# Edits to a helical minibinder against CheW

Target, the chemotaxis protein CheW from Euryarchaeota: MTENDTQVIEFELNDKRYCVDLNYVAEIVDKGDLTQIPNTPSHIEGVMDLRGETTTIINPKIVFDLQNNTDGKRIIVFEGANQDSDDNIGWIVDEVHQVRQITEQEVDDPIKTENVKGVIKEDGDFVIWVEPPEVHSNQK

Starting binder, 63 residues: SNLSLDELEAILMAAALALIMAGDNDRPIESLIESLREIGRPEYQEILRRAEAFLERRRRARQ

Computed backbone of the complex, before any changes:
Amino acid sequence: MTENDTQVIEFELNDKRYCVDLNYVAEIVDKGDLTQIPNTPSHIEGVMDLRGETTTIINPKIVFDLQNNTDGKRIIVFEGANQDSDDNIGWIVDEVHQVRQITEQEVDDPIKTENVKGVIKEDGDFVIWVEPPEVHSNQK
Amino acid sequence: SNLSLDELEAILMAAALALIMAGDNDRPIESLIESLREIGRPEYQEILRRAEAFLERRRRARQ
């Protein structure tokens, strides 16, 4: 009955904390062996099969030219945004934490972006609340 | 609003990742750039330059 509460999964990249709505998450798996695809952009680490579906695995650290020697340990798999393909998208992350609830009152929104729902400040640290975009876009 | 540089860098990473997933949709990074310019704090200038450079590289890659 809590309409303003949102369940999120918290994860880490480079000791920074993020969360994403549980609604977007299909599953969380340990990072295993990936099948490399030749001639793909460097942020594409490879693909894996999950229950008969191909999932494309993105490394967020490579996307932004971050140089980090630490391999990610988990993959968050997203679903529901790609209506033109059976492929899911996954992100390699460093750690995944427990599901938690967030209310809008906990969230600072000092910068409006389409993929960042806000910042939650906790005990001298912070969590960035993100929304994965739709994989396909309509014209309007 | 008092975002640290570490917070802004994390937000930039999230916006950049969204661009890769969304194909042609530059709005996540464009909206961040617009917000940083609107706030106008000098301490955000380096992050703003990085966001602008990322968008430029992405646009060149599509052309």

The site on CheW combined a largely hydrophobic strand surface (Y18, I89, W91, F126, I128), a helical patch (P60, V63, F64) and loops around I111–V116 and P133. The binder's first helix lay across the strands, its second followed the I111 loop, and its third reached the helical patch.

All structures and binding effects here came from computation, not experiment. Each mutant was compared with the parent, the best design up to that point.

## E9Y

E9Y was predicted to leave binding about the same, so the parent stayed. E9, in the first helix, had no steady partner, and tyrosine only grazed CheW L66. The binder's N2 also lost a backbone hydrogen bond to target K121.

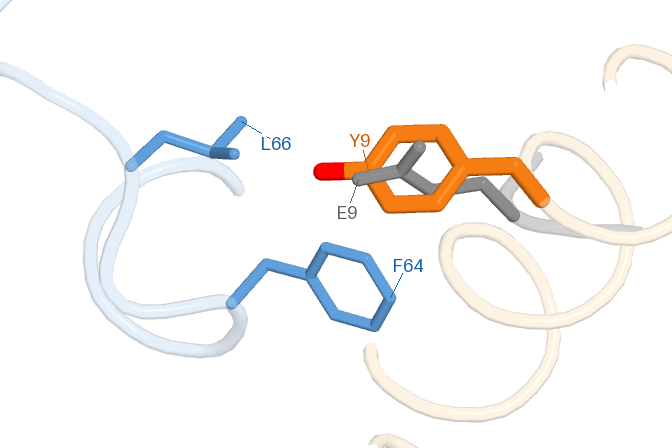
E9Y beside target F64 and L66, with the old side chain gray, the new one orange and target residues blue. The close-ups each come from a single predicted structure, whose polar contacts are dashed; the text goes by what most predictions agree on, which may be fewer bonds.

## L8N + L17N

This pair was predicted to weaken binding and was dropped. In the first helix, L8 had brushed CheW I111, while L17 had packed against target P60 and W91. The mutant could not be placed reliably. A polar amide at that hydrophobic L17 contact was a plausible cause, though neither edit was tested alone.

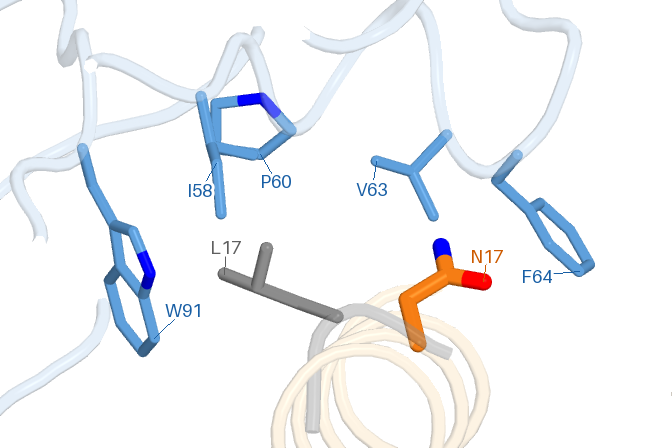
L17N, laid onto the parent's pose, near target P60, V63, F64 and W91.

## E7Y + M13F

Weaker binding was also predicted for E7Y + M13F. In the parent's first helix, E7 rested on CheW F126 and M13 on target L13 and L66. Rigid rings may have fitted less well than these flexible chains, but the mutant's pose was too uncertain to tell.

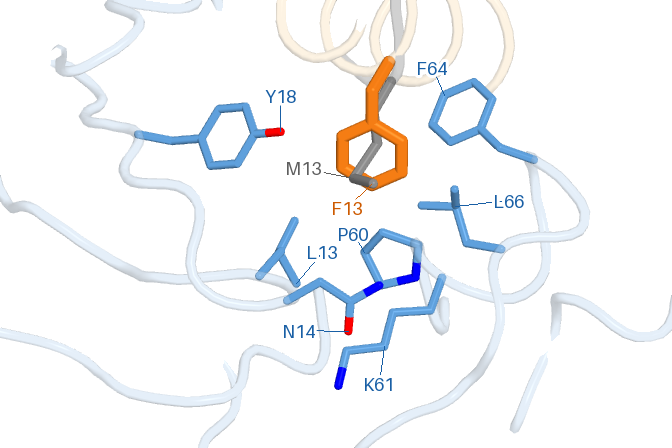
M13F among target L13, Y18, F64 and L66.

## L8Q + R50L

Together, L8Q and R50L were predicted to weaken binding, and no dependable complex emerged. L8 had only skimmed CheW I111, as R50 in the third helix had skimmed target L66. Such light contacts did not explain the loss, although both mutants with a polar residue at position 8 had now fared worse.

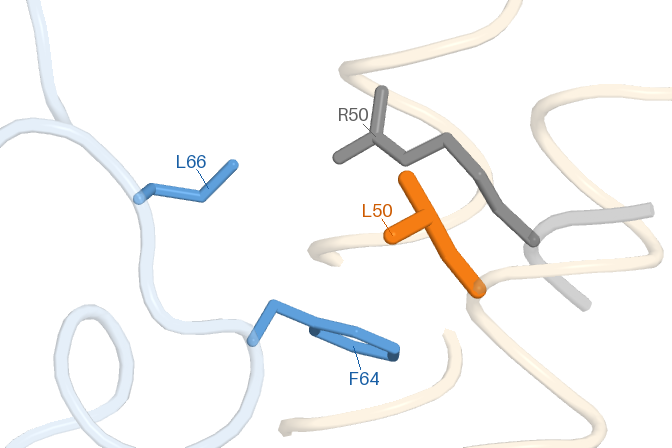
R50L near target F64 and L66.

## R27S

R27S made little difference to predicted binding and was not kept. In the second helix, R27 had packed against CheW E114 and formed a salt bridge with it. Serine offered a hydrogen bond to the same glutamate, suggesting that the positive charge was dispensable.

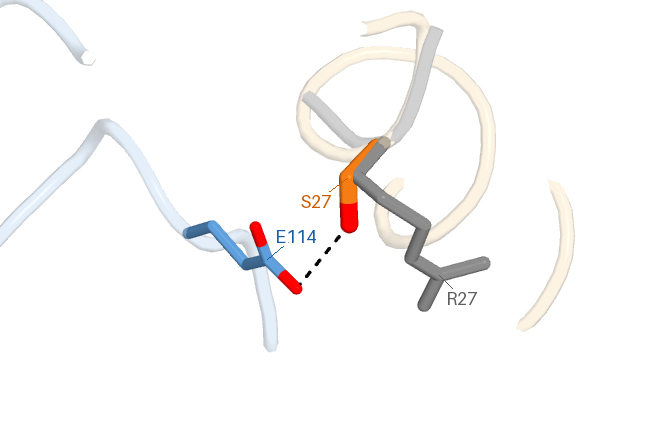
R27S and target E114.

## P28H

The P28H mutant was predicted to bind more weakly. Proline, early in the second helix, had sat against CheW N115. The larger, polar histidine left the binder's placement uncertain, perhaps by crowding that loop or removing proline's restraint on the backbone.

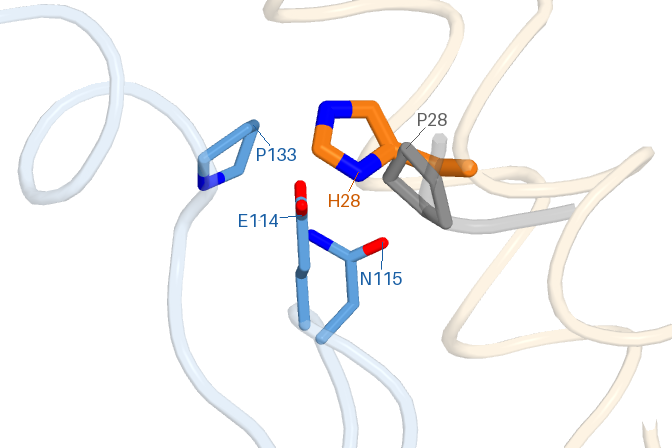
P28H near target E114, N115 and P133.

## L32H

L32H was likewise predicted to weaken binding. From the second helix, leucine had covered CheW I111 and T113, whereas the mutant had no convincing pose. Histidine's polar ring was probably a poor partner for the isoleucine.

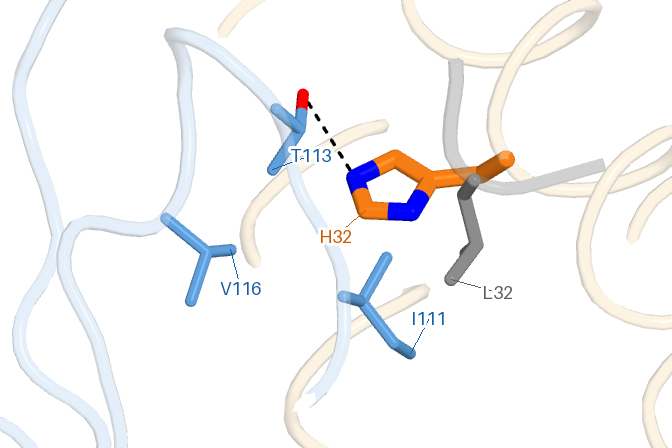
L32H facing target I111, T113 and V116.

## L12I + L32F

Predicted binding fell with L12I + L32F, and the parent again stayed. L12 in the first helix had packed on CheW F64, and L32 on target I111 and T113. Both replacements remained hydrophobic but changed shape, and isoleucine is less suited to helices than leucine. The complex was too uncertain to implicate either.

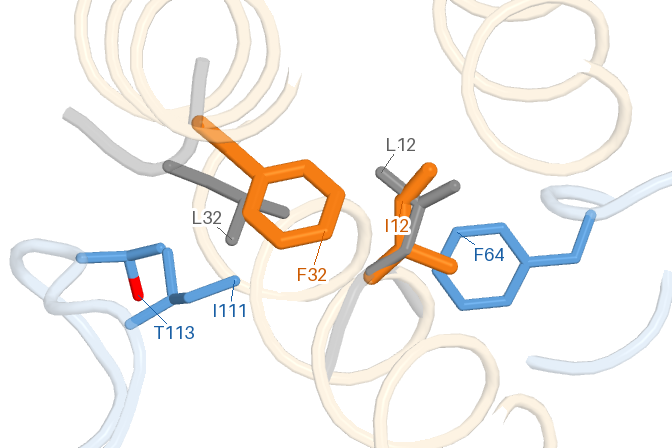
L32F and L12I with target F64, I111 and T113.

## A16W

A16W was predicted to have little effect on binding and was set aside. This first-helix alanine had met CheW F64; tryptophan met target V63 instead, while the binder's F54 lost V63. The large ring apparently redistributed packing without improving it.

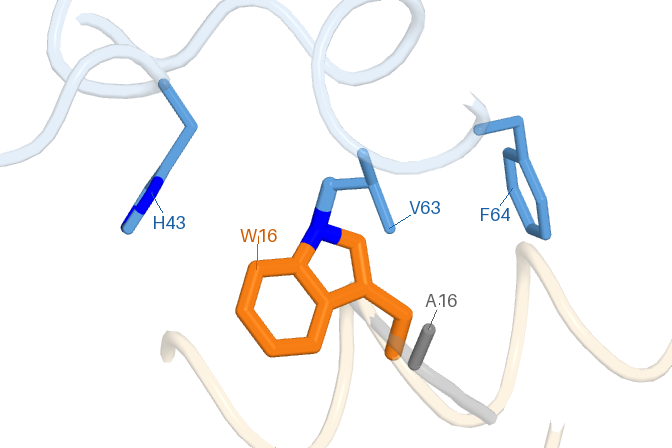
A16W beside target H43, V63 and F64.

## A22V + L32N

This mutant was predicted to bind more weakly and lacked a reliable pose. A22, late in the first helix, had touched CheW P133, where valine might have been too bulky. Asparagine removed the hydrophobic side chain covering target I111 and T113, echoing L32H, but the two effects could not be separated.

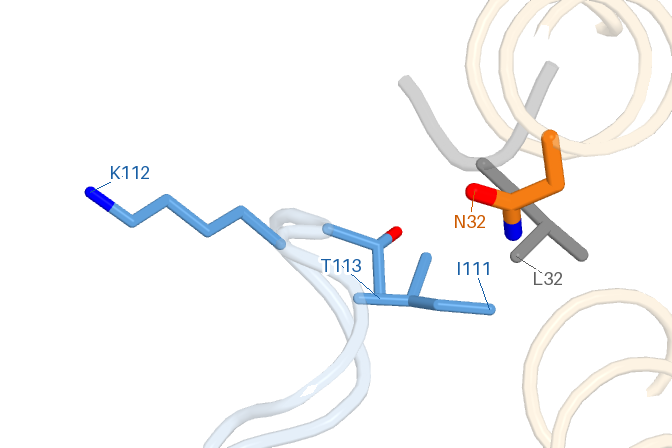
L32N near target I111, K112 and T113.

## A18L + L32F

A18L + L32F was predicted to strengthen binding and became the parent. L18, in the first helix, kept alanine's partners, CheW N115 and P133, with more hydrophobic surface. F32 retained target I111, though its contact with T113 fell away.

Elsewhere, binder I11 gained target T113, A14 gained target Y18, and S1 formed a hydrogen bond to target D108. Binder N2 and D6 lost target K121 and K16, respectively. Fuller packing around the loops may have helped, but neither edit could take sole credit. Phenylalanine at 32 was evidently acceptable with this partner, despite the earlier result with L12I.

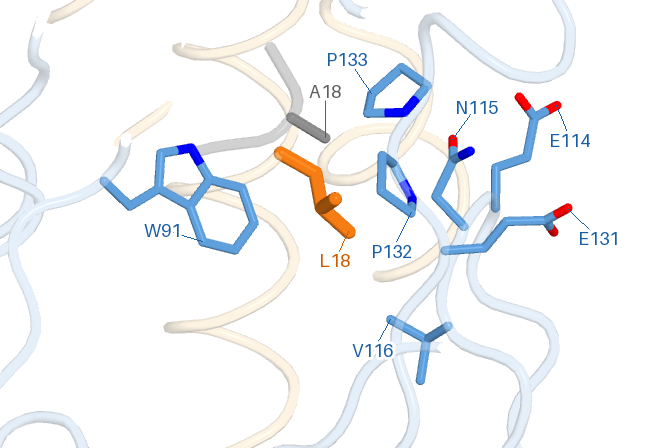
A18L near target W91, N115, V116 and P133.

## I29M

I29M was predicted to strengthen binding further and was carried forward. Neither side chain at this second-helix position touched CheW steadily, and binder L18 and I20 lost target P133 and I58, respectively. The contacts did not account for the gain; a change in the binder's internal packing was one possibility.

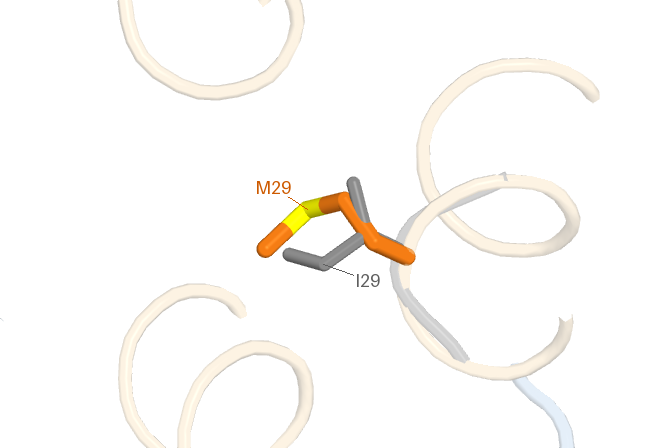
I29M, with no target residue close enough to be drawn.

## L8V + M21V

Predicted binding held roughly level with L8V + M21V, which was not adopted. In the first helix, M21 had reached CheW F78, I89, W91, P132 and P133; the shorter valine kept only W91 and P133. Binder A10 also lost its backbone hydrogen bond to target Y18. Possibly in compensation, V8 packed more fully on target I111, binder L3 and I11 gained target V119, and L18 regained target P133.

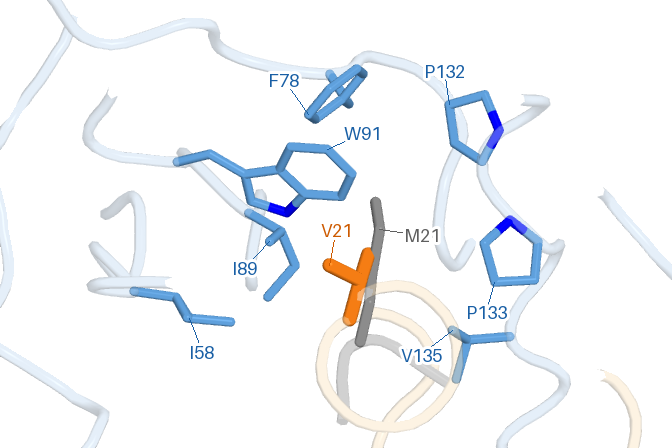
M21V among target F78, I89, W91, P132 and P133.

## S31Q + F54L

These edits were predicted to weaken binding greatly. Q31, in the second helix, preserved serine's hydrogen bond to the CheW E114 backbone but lost target T113. In the third helix, L54 scarcely reached target V63, where phenylalanine had packed.

Binder I11 and F32 also lost target T113, and L36 lost target I111, despite some new packing along the first helix. The longer glutamine may have shifted the second helix while the smaller leucine loosened the third, but their shares were unknown.

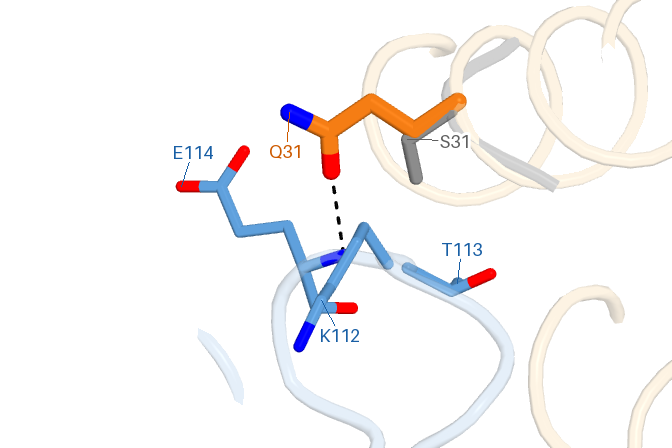
S31Q beside target K112, T113 and E114.

## L3V + L18F

A large loss of binding was predicted for L3V + L18F too. V3, in the N-terminal loop, kept leucine's partners, CheW P110 and I111. F18 retained target N115 and added P132 and P133. Other contacts shifted: binder L8 and I11 gained target I111, but I11 lost target T113, A14 lost target Y18, and S31 lost packing on target E114. The ring may have displaced neighbouring residues, though L3V could also have contributed.

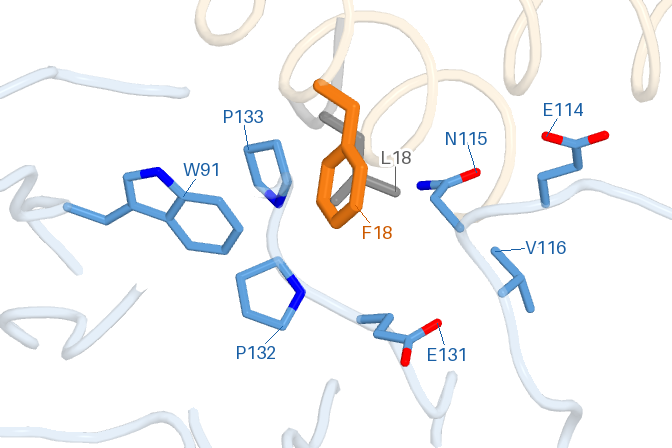
L18F near target N115, P132 and P133.

## A16K + D24T

A16K + D24T was predicted to strengthen binding and became the parent. Lysine only brushed CheW V63 and F64, where alanine had packed on F64. Loop position 24 had no steady partner before or after, and binder I11 lost target T113. The contacts left the gain unexplained. Both edits made the binder's charge more positive, which might suit this acidic target.

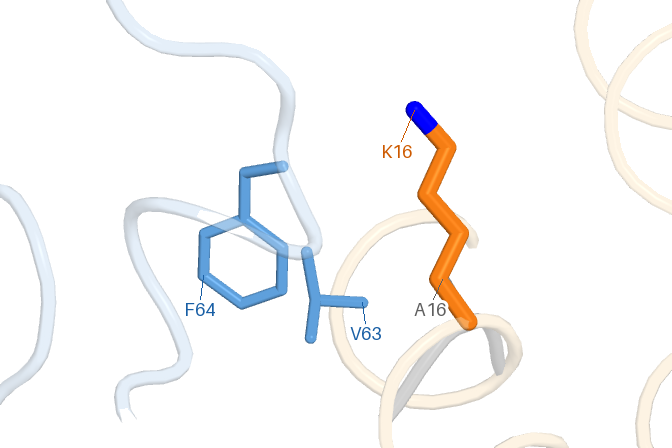
A16K beside target V63 and F64.

## The final design

The best design carried A16K + A18L + D24T + I29M + L32F. It was predicted to bind far more strongly than the start, with a confidently modelled interface.

Final binder: SNLSLDELEAILMAAKLLLIMAGTNDRPMESFIESLREIGRPEYQEILRRAEAFLERRRRARQ

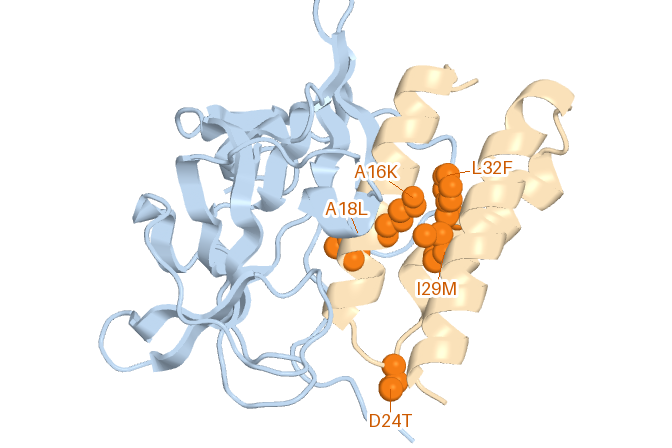
The final complex, with CheW pale blue, the binder pale orange and side chains differing from the start as orange spheres.

## What CheW wants from a binder

The predictions favored a hydrophobic face on the binder's first helix. A10, I11 and A14 covered the target surface around Y18, V116 and I128. L17 bridged target P60, V63, F64 and W91, and M21 reached the patch from target F78 to P133, though valine was tolerated there alongside L8V. Leucine at 18 suited target N115 when paired with F32.

CheW I111 drew nonpolar side chains from binder positions 3, 8, 32 and 39, while S31 and S35 formed hydrogen bonds to that loop's backbone. The binder's F54 covered target V63. The salt bridge from binder R27 appeared optional, and M29 and the K16/T24 pair helped predicted binding with little direct contact.

The clearest edits to avoid were histidine at 28 or 32, each tested alone. Polar residues at 8 and 17, and asparagine at 32, were suspect on paired evidence only. S31Q + F54L and L3V + L18F brought the largest predicted losses, favoring a small polar residue at 31, an aromatic at 54 and leucines at 3 and 18 until those edits are tested separately.